# Nanobody side chains at the surface of Mycoplasma NusB

The target is NusB, a transcription antitermination protein from Mycoplasma; the sequence used may cover only one domain. The site combines a largely hydrophobic helical surface, an exposed loop whose backbone is open to hydrogen bonding, and an acidic edge.

Target sequence: METSSSAIWKRRVSVVQVIYSELITDQDFSKIDLSDQRDNWIDFENKIFDNYLNNKHKYISLVESYLKSNWSLERLNTLCASILLEAISEFYVFKTPVKVLITESVKTAKNYCDENEYRIVNRVLEDFLKNEAVNT

Starting nanobody: QVQLVESGGGLVQAGGSLRLSCAASGSIFRSYNNGWYRQAPGKQRELVATITPLGIILYADSVKGRFTISRDNAKNTVYLQMNSLKPEDTAVYYCRHRYEYYRGSIDYWGQGTQVTVSS

Predicted complex (target, then binder):
Amino acid sequence: METSSSAIWKRRVSVVQVIYSELITDQDFSKIDLSDQRDNWIDFENKIFDNYLNNKHKYISLVESYLKSNWSLERLNTLCASILLEAISEFYVFKTPVKVLITESVKTAKNYCDENEYRIVNRVLEDFLKNEAVNT
Amino acid sequence: QVQLVESGGGLVQAGGSLRLSCAASGSIFRSYNNGWYRQAPGKQRELVATITPLGIILYADSVKGRFTISRDNAKNTVYLQMNSLKPEDTAVYYCRHRYEYYRGSIDYWGQGTQVTVSS
């Protein structure tokens, strides 16, 4: 059982990977058996991913709405999209503190993306979470 | 533009080992899906191994347990360690780097490196 902050970060990354796999294969993961991919998942990952599946279109639209006018969803790296979608879903499921969610998601982007890519992740999350904190 | 340079191919006896390298030019590397493919004479190019930015690996059944794909982000390099080589592994091996956009992808291919396994 892993309860450290590094262990929780790895659990977020695991959800990002499954979202990423869905997006790059263009399959509807709500309709297939993912028990192999979810074998070691606990309540944390399962609730985040299930909420993402139930709200996929809404969350993709949110990501698109926070991109700059000279960016489009088609130009967004799929890994960056996956990081953002996990973070948005986690926020609505667990109300993870804004600073923690941004820090952990940018950490993922810094580990697996290049500089321009993780700057986009940081900016979109900052804008999303600020607006959602104000509206709640 | 991304340029890919494979190296490490050659002639080796059955049961031997080779390590292929694929060095990428340019500053963007981490977010690419990387892969190795091979093409024997008269056959279609086939998947050997892939590795995602997050480190998820897929192998073709014919190489599972014998080949290992890995990557080094500091060197912009993808590796294929090939052990227990068989004559049927003889092919030109190509590296592929794929950049995944939300709707679509761009593939870059190396020129290939010959691997010949003698019995």
């Amino acid at each position: 059982m892993e309860t450290s902050s590094s262990a929780i970060w790895k659990r977020r990354v695991s959800v990002v990977q499954v979202i990423y796999s869905e997006l790059i294969t263009d399959q509807d993961f709500s309709k297939i058996d993912l028990s192999d991919q979810r074998d070691n998942w606990i309540d944390f990952e399962n609730k985040i991913f299930d909420n993402y599946l139930n709200n996929k279109h809404k969350y993709i639209s949110l990501v698109e709405s926070y991109l700059k006018s000279n960016w489009s969803l088609e130009r967004l790296n799929t890994l960056c999209a996956s990081i953002l979608l996990e973070a948005i879903s986690e926020f609505y499921v667990f109300k993870t503190p804004v600073k923690v969610l941004i820090t952990e998601s940018v950490k993922t982007a810094k580990n697996y993306c290049d500089e321009n890519e993780y700057r986009i992740v940081n900016r979109v999350l900052e804008d999303f979470l600020k607006n959602e904190a104000v509206n709640t | 533009q991304v340029q890919l340079v494979e190296s490490g191919g050659g002639l080796v006896q059955a049961g031997g080992s080779l390590r292929l390298s694929c060095a990428a030019s340019g500053s963007i590397f981490r977010s690419y899906n990387n892969g190795w493919y091979r093409q024997a004479p008269g056959k279609q190019r086939e998947l050997v191994a892939t590795i995602t930015p997050l480190g998820i690996i897929l192998y073709a059944d014919s190489v599972k347990g014998r080949f290992t794909i890995s990557r080094d982000n500091a060197k912009n390099t993808v590796y294929l360690q090939m052990n227990s080589l068989k004559p049927e592994d003889t092919a030109v091996y190509y590296c592929r780097h794929r950049y995944e956009y939300y709707r679509g992808s761009i593939d870059y291919w190396g020129q290939g490196t010959q691997v010949t396994v003698s019995s």

Numbering is sequential along each chain and follows no antibody scheme. Nothing is measured in a lab: structures are predicted, and each outcome is a computed judgment of the interface. Each candidate is built on and compared with the template, the best design up to that point.

## CDR1 and its neighbors

The first candidate carries S31T in CDR1 and comes out behind in the prediction. Serine hydrogen-bonds to target E117 on the acidic edge, whereas threonine rests against target C113, whose backbone gains a bond from binder R30. The added methyl group may turn the hydroxyl away from the carboxylate.

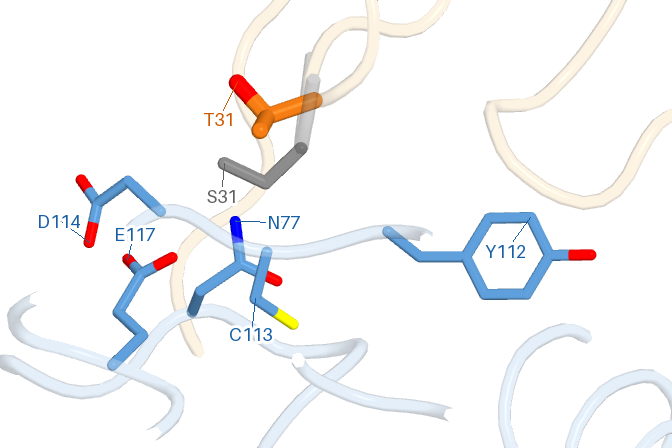
S31T near target C113 and E117, with the old side chain gray, the new one orange and target residues blue. Each close-up shows one of several predicted models, with close polar atoms joined by dashes; the description keeps to bonds found in a majority of the models.

Pairing N33V in CDR1 with T52D in CDR2 puts the candidate behind the template. Binder N33 hydrogen-bonds to target Y20, which valine only grazes, while aspartate keeps the threonine's contact with that ring. The lost bond or the new charge beside an aromatic surface could be responsible.

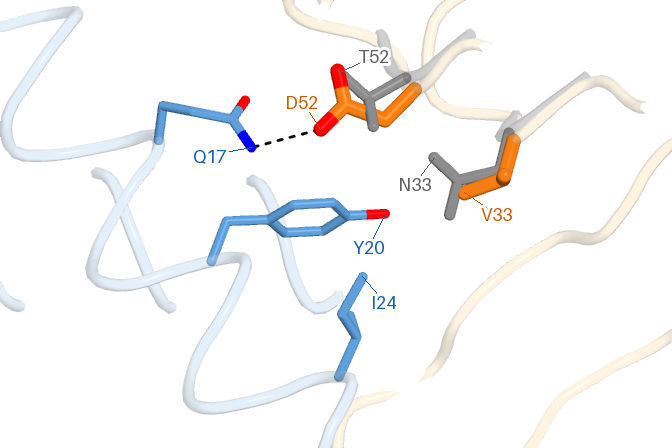
N33V and T52D beside target Q17, Y20 and I24.

With S31T and the CDR3 change Y99W together, the candidate comes out far behind. In the template, binder Y99 hydrogen-bonds to target N77 and E117; the candidate cannot be placed reliably, so its contacts are unknown. S31T alone costs less, which suggests that the bulky indole adds to the damage.

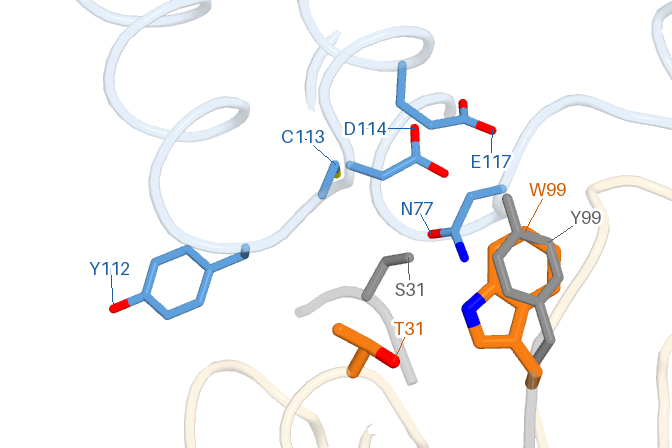
S31T and Y99W with target N77, C113 and E117.

S31K comes out behind in the prediction. Lysine replaces the serine's hydrogen bond with salt bridges to target D114 and E117, but contacts shift elsewhere, and binder P53 leaves target L79. Although the charge suits this edge, accommodating so long a side chain may displace the nanobody.

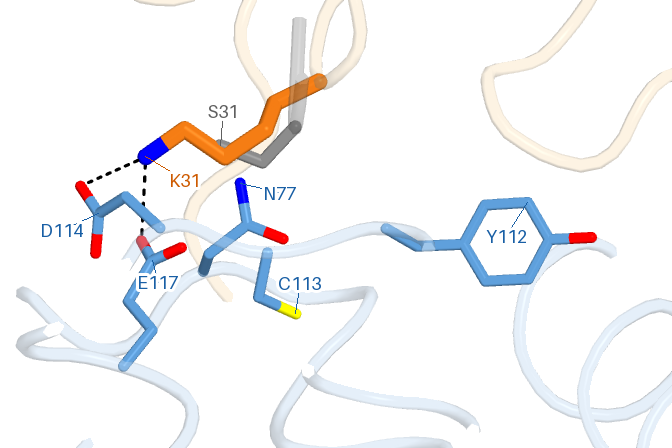
S31K beside target D114 and E117.

## CDR3 and the exposed target loop

Y102V, in CDR3, comes out ahead in the prediction and enters the template. Tyrosine reaches target L23, I60 and L73, whereas valine sits against target L73 and L76 and extends the existing backbone pairing to L73. Binder R103 also pairs with that residue's backbone and gains a salt bridge to target E64, while binder Y101 meets target L76. A compact, β-branched residue favors an extended backbone and probably lets the two chains lie closer.

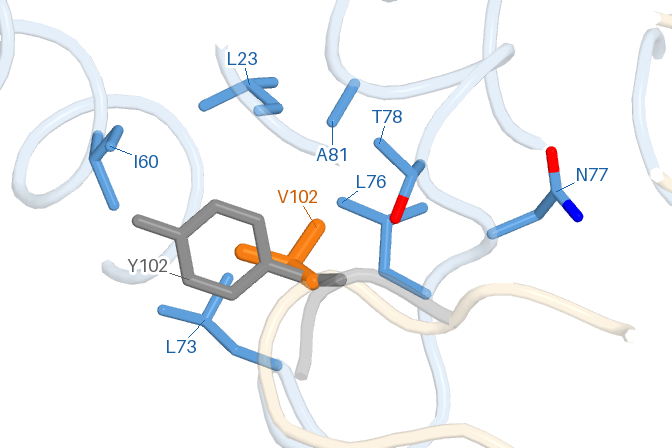
Y102V among target L23, I60, L73, L76 and T78.

Combining Y99G and Y101H leaves the candidate far behind the new template. The tyrosine at 99 bonds to target N77 and E117, and the one at 101 lies across target E74, R75 and L76. No dependable arrangement emerges for the changed complex, though glycine necessarily forfeits the side-chain bonds and may loosen CDR3.

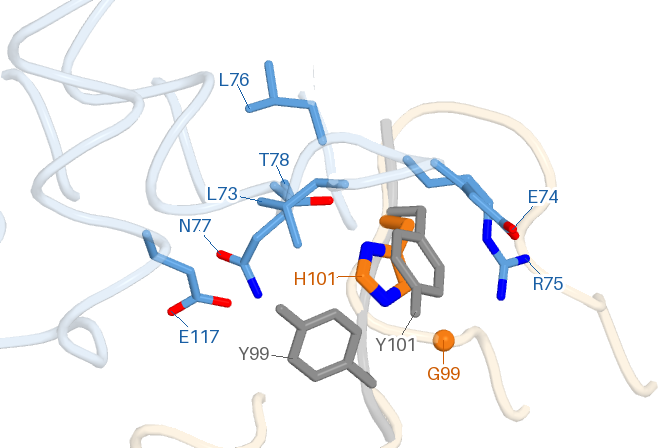
Y99G and Y101H with target E74, R75, L76, N77 and E117.

On its own, Y101H falls behind in the prediction. Histidine still touches target E74 and R75 and hydrogen-bonds to their backbone, but loses contact with target L76. The new bonds apparently do not replace the tyrosine's fit. The loss is milder than for the pair, which implicates Y99G in that larger drop.

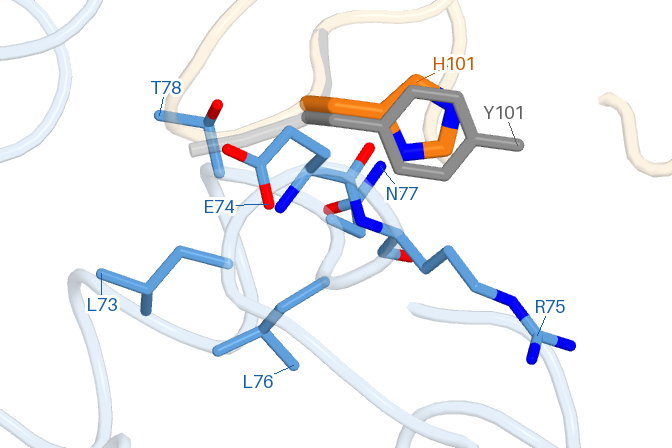
Y101H against target E74, R75 and L76.

The R103F candidate comes out behind. Phenylalanine keeps the arginine's contact with target L73 and E74, but the salt bridge to target E64 disappears, and binder positions 102 and 103 both lose their backbone pairing with target L73. Arginine seems to help hold this stretch in register.

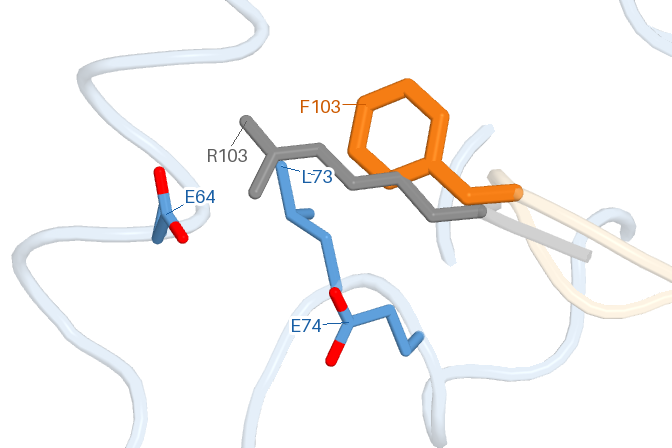
R103F near target E64, L73 and E74.

## The helical surface and its borders

In CDR2, P53F places the candidate behind in the prediction. Both proline and phenylalanine lie on target Y20 and L79, but with the larger ring binder T52 leaves target Y20, binder L54 leaves target V16, and binder S31 loses its bond to target E117. The small, rigid proline probably keeps its neighbors seated.

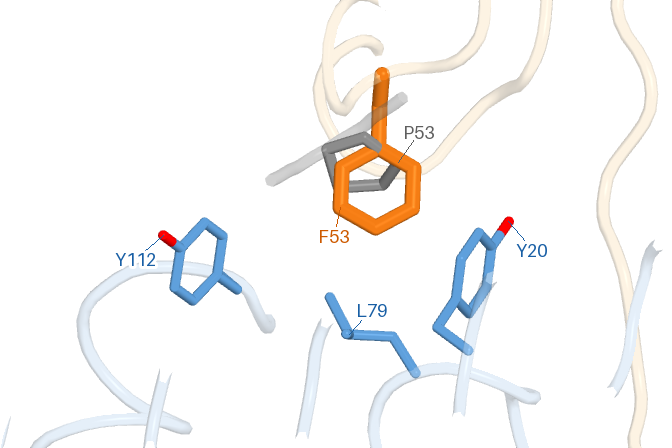
P53F with target Y20, L79 and Y112.

A candidate bearing Y99R and E100L in CDR3 comes out behind. Arginine forms a salt bridge with target E117 but gives up the tyrosine's bond to target N77, and binder S31 loses its hold on target E117. Leucine keeps the glutamate's contact with target I24 and adds target Q27, while the backbone bond to target N77 is lost. The disrupted polar network is a plausible cause, though neither change is tested alone.

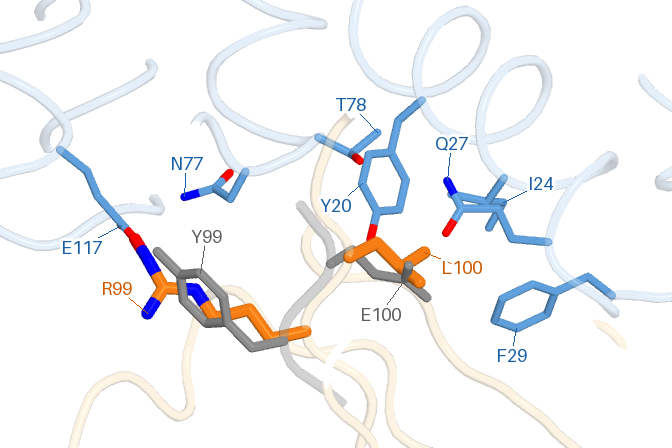
Y99R and E100L among target I24, Q27, N77, T78 and E117.

The CDR2 change L54V comes out about level with the template and is not kept. Leucine touches target V16, Q17, Y20, L79 and Y112; the shorter valine no longer reaches V16 or Y20. New contacts from binder T50, T52 and L58 to target F29 may offset that loss.

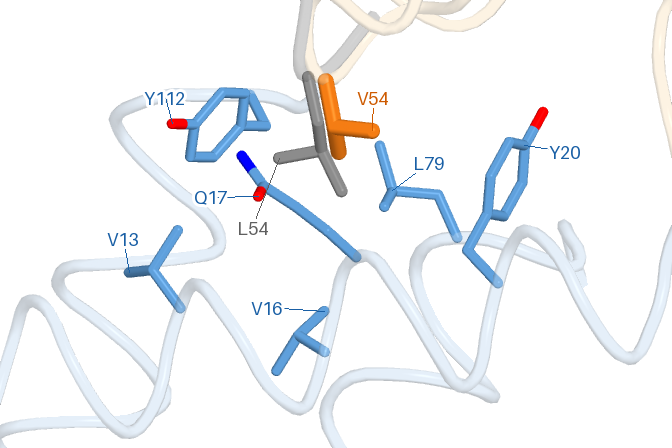
L54V beside target V16, Q17, Y20, L79 and Y112.

N33G in CDR1 leaves the prediction essentially unchanged, and the template stays as it is. Here the asparagine only brushes target Y20 and I24, and glycine makes no consistent contact. This side chain appears to contribute little in the present template.

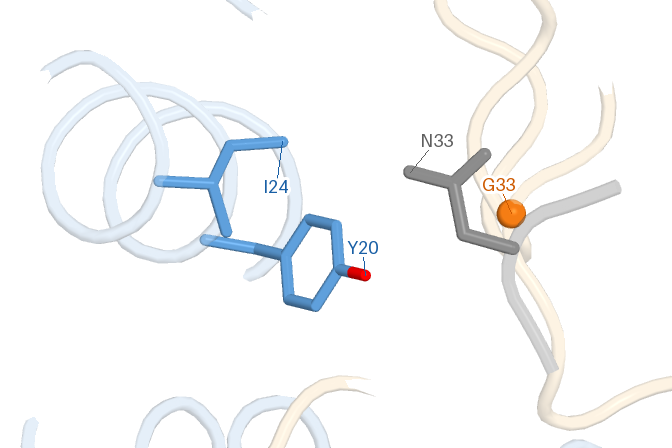
N33G near target Y20 and I24.

## Contacts across all three CDRs

With Y101W in CDR3, the candidate comes out behind. Tryptophan covers target E74, R75 and L76 as tyrosine does and adds hydrogen bonds to the loop's backbone, yet binder R103 loses its backbone pairing with target L73. The larger ring may disturb how the adjoining stretch lies.

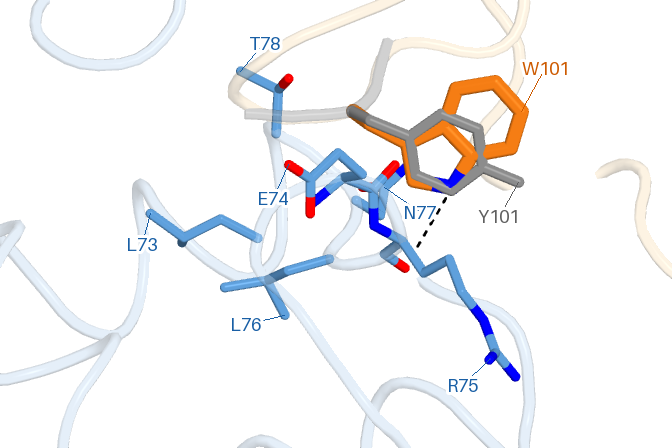
Y101W along target L73, E74, R75 and L76.

R30H, in CDR1, ends up behind in the prediction. Histidine preserves the contacts with target Y112 and C113 but lacks the arginine's hydrogen bond to the backbone of target N111. It is probably too short to reach this helix end, where free carbonyl groups suit a positively charged donor.

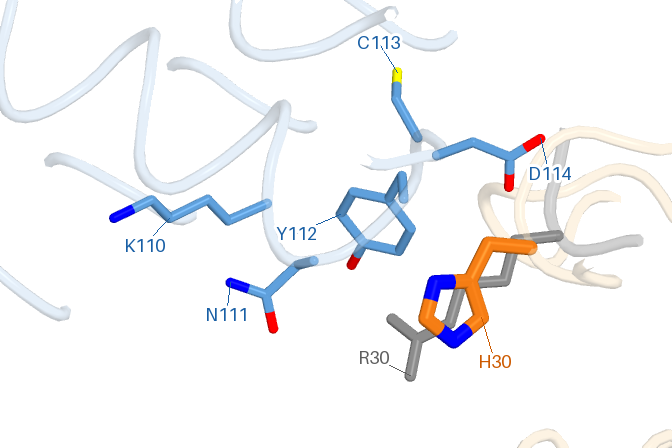
R30H with target N111, Y112 and C113.

L54F in CDR2 moves the candidate ahead in the prediction and is carried forward alongside V102. Phenylalanine touches every target residue that leucine does and also reaches target V13, although a backbone hydrogen bond to target Q17 is lost. The broad ring likely covers this mostly nonpolar surface more fully.

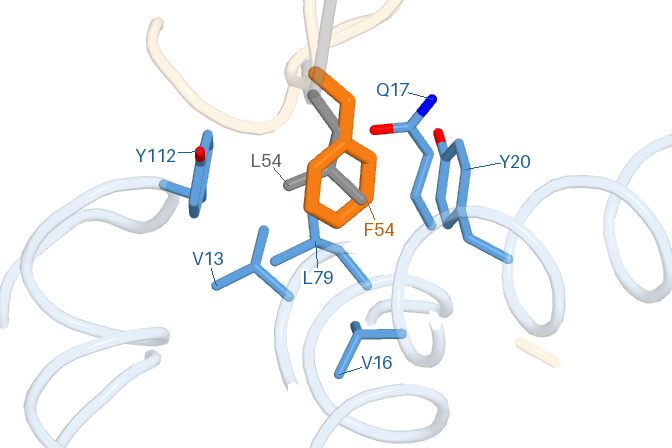
L54F among target V13, V16, Q17, Y20, L79 and Y112.

Against this template, the CDR3 change Y101S comes out behind. Serine bonds to the backbone of target E74 but lacks the tyrosine's contact with target L76. Nearby, binder Y99 trades its bonds to target N77 and E117 for one to the backbone of target R75. Since smaller and larger replacements alike fall behind, position 101 seems to depend on the particular shape of tyrosine.

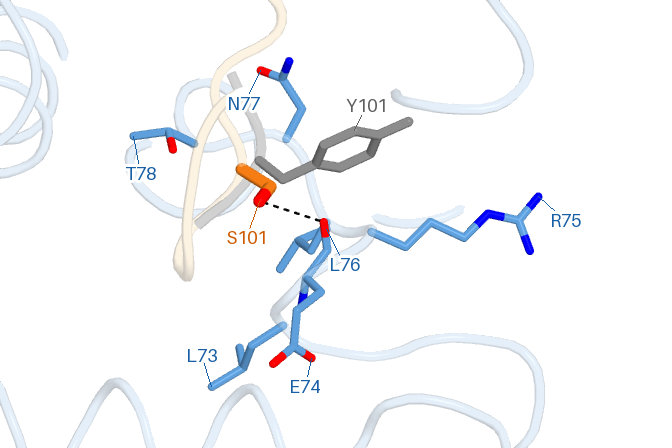
Y101S beside target E74, R75, L76 and N77.

Together, R30K in CDR1 and E100H in CDR3 come out ahead, and both join the template. Lysine bonds to the backbone of target K110 where arginine uses N111, and keeps the contacts with target Y112, C113 and D114. Binder I28 shifts from target D114 to E117. Histidine repeats the glutamate's contact with target I24 and its backbone bonds to target N77 and T78. Such similar contacts do not explain the gain. Removing a negative charge may help at a partly acidic site, but neither change can be credited separately.

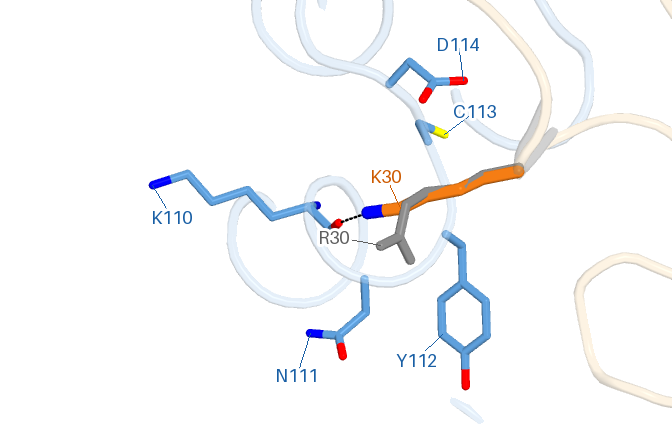
R30K near target K110, N111, Y112, C113 and D114.

## The whole interface

The best design carries R30K, L54F, E100H and Y102V. It comes out far ahead of the starting nanobody in the prediction, and its interface is modelled with confidence.

Final sequence: QVQLVESGGGLVQAGGSLRLSCAASGSIFKSYNNGWYRQAPGKQRELVATITPFGIILYADSVKGRFTISRDNAKNTVYLQMNSLKPEDTAVYYCRHRYHYVRGSIDYWGQGTQVTVSS

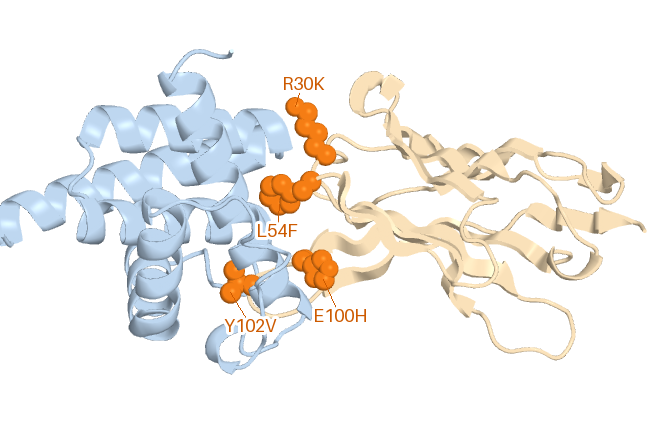
The final complex, with the target pale blue, the binder pale orange and side chains that differ from the start as orange spheres.

The predictions favor a CDR3 that pairs its backbone with target L73, L76 and T78, using a compact valine at binder position 102 and tyrosines at 99 and 101. Arginine is preferred to phenylalanine at 103, although its salt bridge to target E64 is absent from the final model. On the helical surface, they favor a small, rigid proline at binder position 53 next to a large hydrophobic ring at 54. At the acidic edge, they favor a long, positive donor at binder position 30 and a serine at 31 that bonds to target E117. Histidine at binder position 100 is supported only together with K30, and position 33 can lose its side chain at little cost.

The changes to avoid, according to the predictions, are added bulk at binder positions 31 and 53, a shorter donor at 30, and replacement of the tyrosine at 99 or 101. A new salt bridge or side-chain hydrogen bond is not enough in itself: candidates that gain one while unsettling the surrounding contacts repeatedly come out behind.